Editing a nanobody against a bacterial Aha1-like protein

A tryptophan, set in a helix rich in acidic residues, marks this site on the target, a bacterial Activator of Hsp90 ATPase homologue 1/2-like C-terminal domain-containing protein. The binder is a nanobody of 121 residues. All structures and binding effects here come from computation, not measurement.

Target sequence: MDELKITTEFDVPPEQVYKAWLSSKLHSEMTGVACEISGKVGGKFRAGDGYIEGVTVELEPNRRIVQKWRSKDFPADAPDSTVEILLFPIDDDGCLFQLFHTGLPAGDGDDYLEGWEEHYLEPMREFFGEFEY

Starting nanobody: EVQLVESGGGLVQAGGFLRLSCELRGSIYGYGTWAWFRQAPGKEREFVAGMGGKPRYAEFVKGRFTISRDNAKSTVYLQMSSLKPEDTAIYFCARGEGWSFRRDEDAFDYWGRGTQVTVSS

Numbering runs sequentially along each chain, without an antibody scheme. The target's tryptophan, Trp116, belongs to a largely aromatic patch with Tyr51, Ile52, Trp69, Tyr112, His119 and Tyr120. The nanobody's Trp99, in CDR3, lies against this patch, and its Tyr31, in CDR1, covers an overlapping area. Its Arg56 and framework Arg69 form salt bridges with target Asp111 and Glu118, respectively. Each trial edits the best nanobody so far, called the baseline.

The first trial is Gly53Tyr in CDR2, where the glycine only grazes target Glu114. The edit is predicted to improve binding and becomes the baseline. In a shifted pose, Tyr53 lies along target Glu118, Glu122, Pro123 and Glu126, hydrogen bonding to Glu126 and, through its backbone, to Glu118. The nanobody's Tyr29 also gains packing. The added surface probably outweighs the loss of both arginine salt bridges.

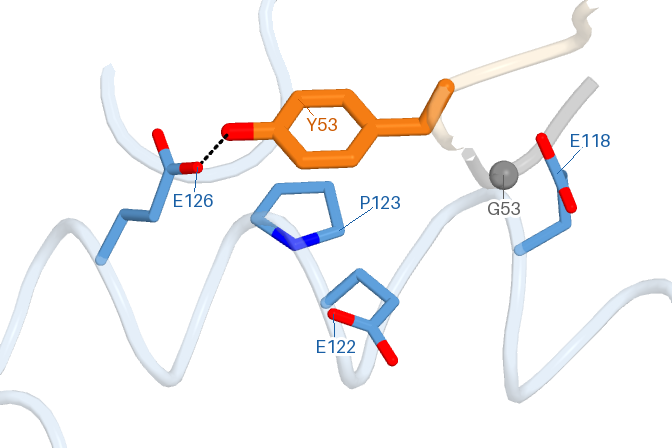
Gly53Tyr near target Glu118, Glu122 and Glu126, with the old binder laid onto the new pose, the old side chain gray, the new one orange and target residues blue. Dashes in these pictures mark polar contacts in a single prediction; the text counts only contacts that most of the models share.

Next, Tyr31Ile replaces a ring that contacts target Val33, Ala47, Gly48, Tyr51, Ile52 and His119 and hydrogen bonds to Tyr120. Computed binding goes down sharply, and the tyrosine stays. The variant cannot be placed reliably, but a short, branched side chain presumably lacks the reach and polar tip needed here.

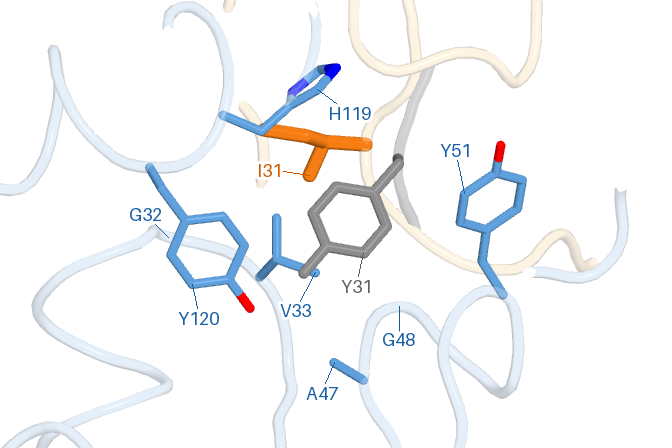
Tyr31Ile laid onto the earlier pose, among target Val33, Tyr51, His119 and Tyr120.

Tyr29Leu+Tyr53Leu exchanges two rings for leucines. In CDR1, Tyr29 rests on target Asp49, Gly50, Tyr51 and Lys72, while Tyr53 reaches from target Glu118 to Glu126. Computed binding goes up, and both edits are carried forward. The pose moves again, leaving Leu29 with little contact and Leu53 against target Glu114, Glu117 and Glu118. The backbones of Leu53 and its neighbor Lys54 hydrogen bond to target Glu114, and the nanobody's Arg56 pairs with target Asp111 and Glu114. A better fit to the acidic helix may explain the gain, though neither edit can be credited alone.

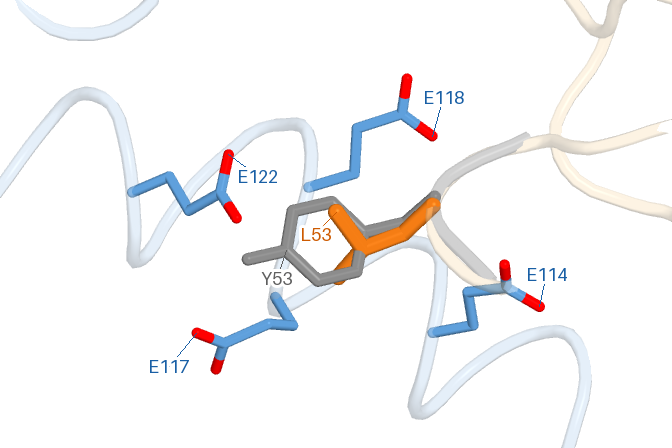
Tyr53Leu beside target Glu114, Glu117 and Glu118, with the old binder laid onto the new pose.

In CDR3, Gly98Tyr puts a ring next to the nanobody's Trp99, where glycine just brushes target Tyr51 and Asp73. This is predicted to impair binding severely, so the baseline stands. The ring makes only glancing contacts, while over in CDR2 the backbone hydrogen bonds to target Glu114 disappear. The glycine may allow a loop shape that lets both regions seat together.

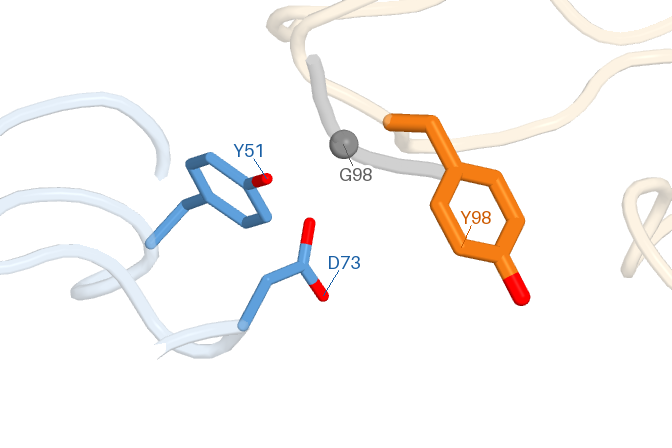
Gly98Tyr with target Tyr51 and Asp73.

Gly98Arg+Ser100His changes that same glycine along with Ser100, which hydrogen bonds to target Asp73. Computed binding falls steeply, and neither edit is kept. Arg98 meets target Tyr51 and forms a salt bridge with Asp73, while His100 lies against target Asp111 and Tyr112. These reasonable-looking contacts do not explain the loss; strain from replacing the glycine is one possibility.

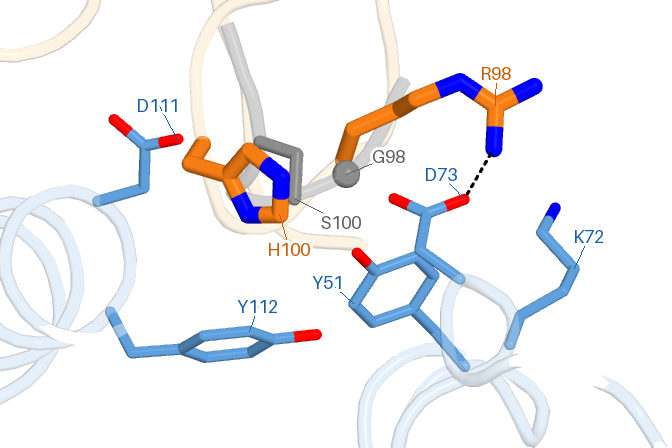
Gly98Arg+Ser100His with target Tyr51, Asp73, Asp111 and Tyr112.

Tyr31Phe removes just the hydroxyl from the ring that sits on target Val33, Gly48, Tyr51, Ile52 and His119. The edit is predicted to impair binding greatly and is dropped. Phenylalanine keeps those contacts and adds target Tyr120, although the nanobody's Leu53 loses touch with target Glu117. The hydroxyl seems to matter, but why is unclear: its hydrogen bond to Tyr120 appears in some models, yet not in this baseline.

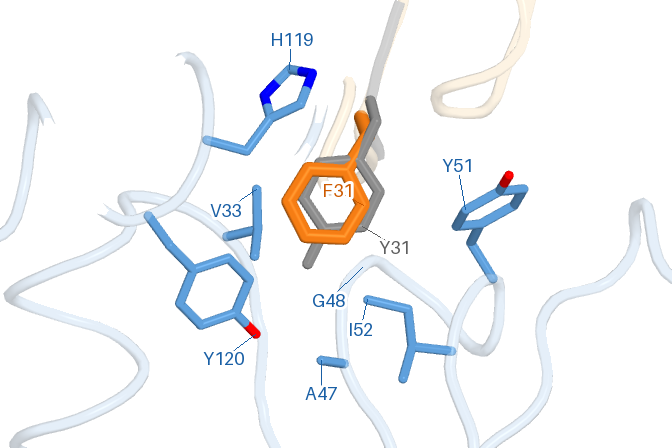
Tyr31Phe among target Val33, Tyr51, Ile52, His119 and Tyr120.

Tyr31Lys offers the same patch a flexible, positive side chain. Computed binding goes down, and the baseline is unchanged. The nanobody shifts, taking Lys31 to target Glu118 and pulling Leu53 off target Glu117 and Glu118. The charge is probably more at home near the acidic helix, at the cost of the ring's packing.

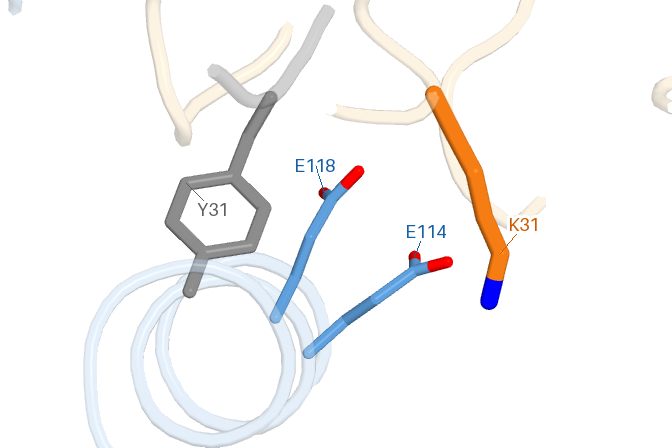
Tyr31Lys near target Glu114 and Glu118, with the old binder laid onto the new pose.

Tyr31Arg+Leu53Gly alters both the ring on that patch and the leucine on the target's glutamates. The pair is predicted to impair binding heavily and is set aside. In a new pose, Arg31 contacts target Glu118 and forms a salt bridge with Glu122, and the Gly53 backbone bonds to target Asp111. The salt bridges to target Glu114 and Glu118 are lost. New charge pairs apparently cannot make up for the old arrangement.

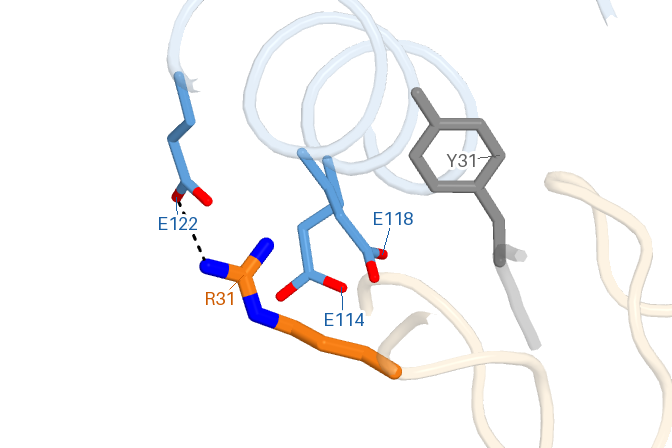
Tyr31Arg near target Glu114, Glu118 and Glu122, with the old binder laid onto the new pose.

Gly30Phe+Gly98Leu adds hydrophobic side chains in CDR1 and CDR3. Gly30 has no consistent partner, and Gly98 only skims target Tyr51 and Asp73. Computed binding drops a long way, so both glycines remain. No dependable pose emerges; the loops may lack room for the bulk, or need backbone angles that glycine adopts most easily.

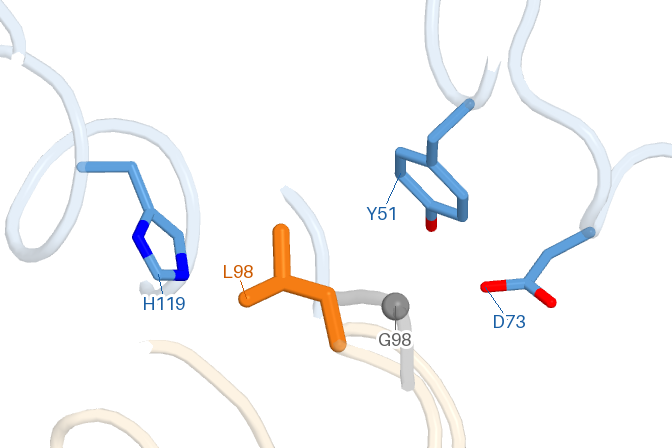
Gly98Leu laid onto the earlier pose, beside target Tyr51, Asp73 and His119.

Leu53Lys+Gly98Arg brings positive charge to positions facing target acids: Glu114, Glu117 and Glu118 for the leucine, Asp73 for the glycine. Together the edits are predicted to impair binding badly, and they are discarded. The complex is too uncertain to read contacts from, but matching the target's charge is seemingly not enough.

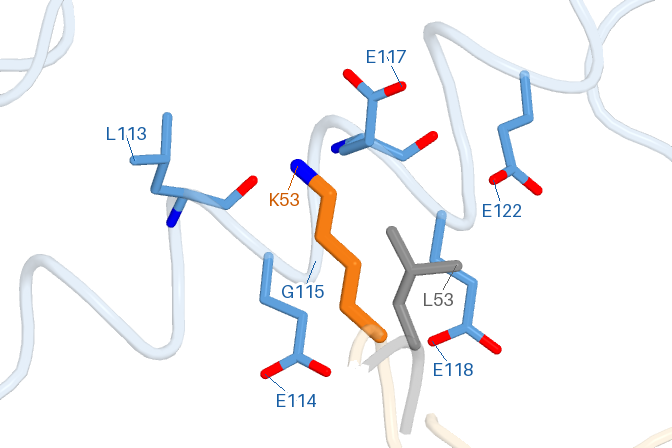
Leu53Lys laid onto the earlier pose, near target Glu114, Glu117, Glu118 and Glu122.

In Tyr31Glu+Lys54Tyr, an acid replaces the ring on target Tyr51 and His119, and a ring replaces the lysine that leans on target Glu114 and bonds to it through the backbone. Computed binding goes far down, leaving the baseline in place. There is no trustworthy pose. A carboxylate would plausibly sit poorly on a mostly nonpolar patch bordered by acids, though either edit could contribute.

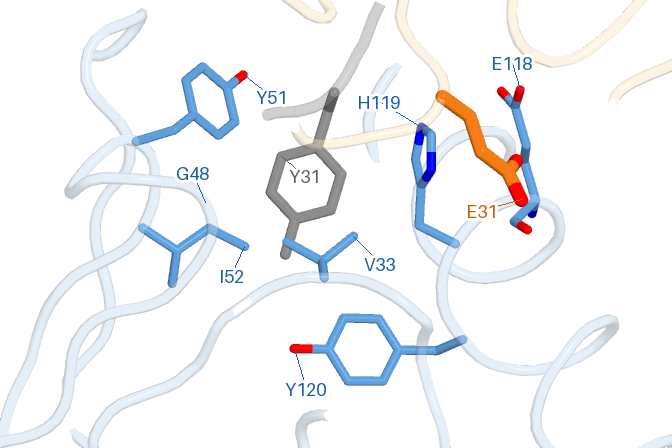
Tyr31Glu laid onto the earlier pose, among target Val33, Tyr51, Glu118 and His119.

Tyr31His tries a smaller, more polar ring where tyrosine spans target Val33, Tyr51 and His119. It is predicted to impair binding strongly and is not retained. The pose shifts, His31 hydrogen bonds to target Glu118, and CDR2 loses part of its hold on the helix. As phenylalanine also suggests, being aromatic does not seem sufficient here.

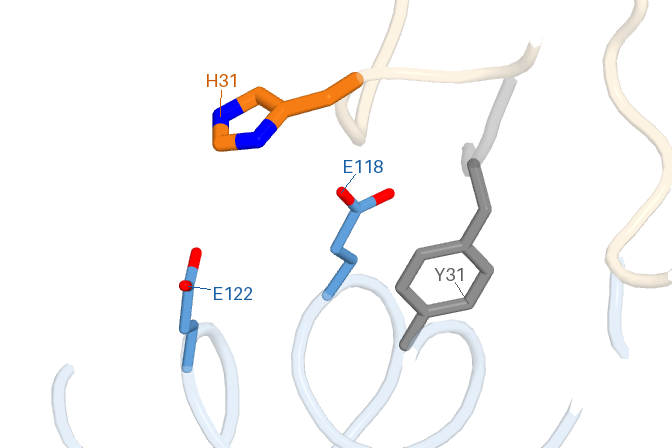
Tyr31His near target Glu118 and Glu122, with the old binder laid onto the new pose.

Leu53Gly, now alone, removes the side chain lying on target Glu114, Glu117 and Glu118. Computed binding goes down by a wide margin, and leucine stays. Glycine keeps the backbone hydrogen bond to Glu118 but loses the one to Glu114, along with the packing. Leucine probably works by covering the methylene groups of the glutamates, which offer nonpolar surface beneath their charged tips.

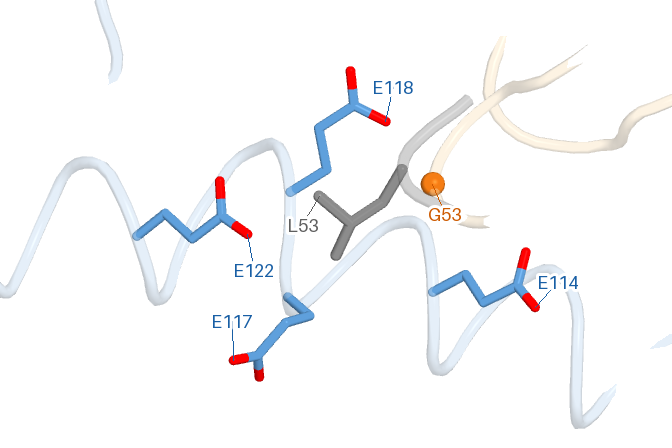
Leu53Gly with target Glu114, Glu117, Glu118 and Glu122.

Ser100Asn puts an amide in place of the CDR3 hydroxyl that bonds to target Asp73. The edit is predicted to improve binding and joins the baseline. Asn100 nestles against target Asp73, Asp111 and Tyr112 and hydrogen bonds to Tyr112. Its extra reach likely lets it span the target's loop and helix while staying polar enough for these surroundings.

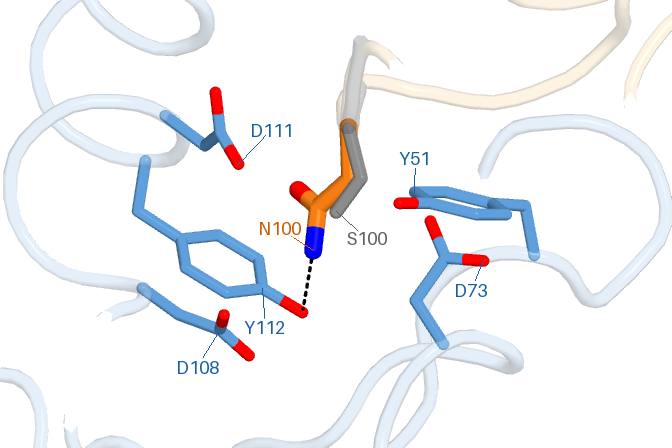
Ser100Asn with target Asp73, Asp108, Asp111 and Tyr112.

Gly52Asp+Arg56Ile changes CDR2, where Gly52 lightly contacts target Glu114 and Glu118, and Arg56 forms salt bridges with target Asp111 and Glu114. Computed binding goes down drastically, and the pair is rejected. No convincing pose is found. Adding an acid and removing a base opposite an acidic helix should both be unfavorable, but the trial cannot separate them.

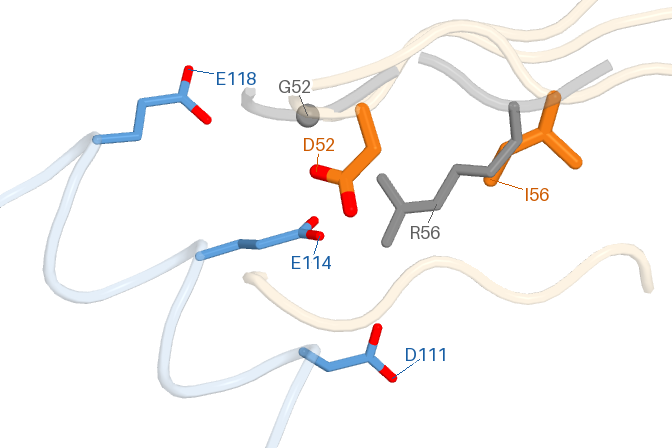
Gly52Asp+Arg56Ile with target Asp111, Glu114 and Glu118.

The best design overall carries Tyr29Leu+Gly53Leu+Ser100Asn relative to the start. Its computed binding is far better than the starting nanobody's, and its interface is predicted with moderate confidence.

Final nanobody: EVQLVESGGGLVQAGGFLRLSCELRGSILGYGTWAWFRQAPGKEREFVAGMGLKPRYAEFVKGRFTISRDNAKSTVYLQMSSLKPEDTAIYFCARGEGWNFRRDEDAFDYWGRGTQVTVSS

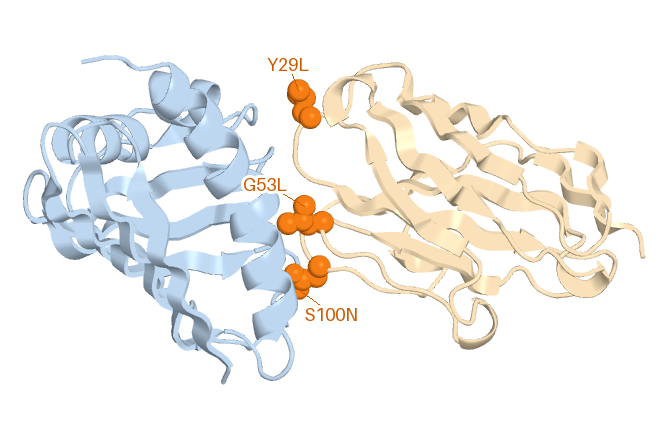
The whole final complex, with the target pale blue, the binder pale orange and the side chains that differ from the start as orange spheres.

The predictions favor a binder that covers the target's aromatic patch with Tyr31 and Trp99. No replacement tried for Tyr31 matches it, even phenylalanine; Trp99 is never edited, so its importance is inferred from its contacts. Along the acidic helix, they favor a side chain that packs at nanobody position 53, such as leucine, with backbone hydrogen bonds from positions 53 and 54 to target Glu114. The nanobody's Arg56 and Arg69 supply salt bridges, though neither is tested alone. At position 100, asparagine is preferred to serine, probably because it reaches target Tyr112.

They argue against replacing the nanobody's Gly98 with anything bulky, stripping the side chain from position 53, or trading established packing for extra positive charge. On the weaker evidence of paired edits, they also disfavor bulk at position 30 and a more acidic CDR2.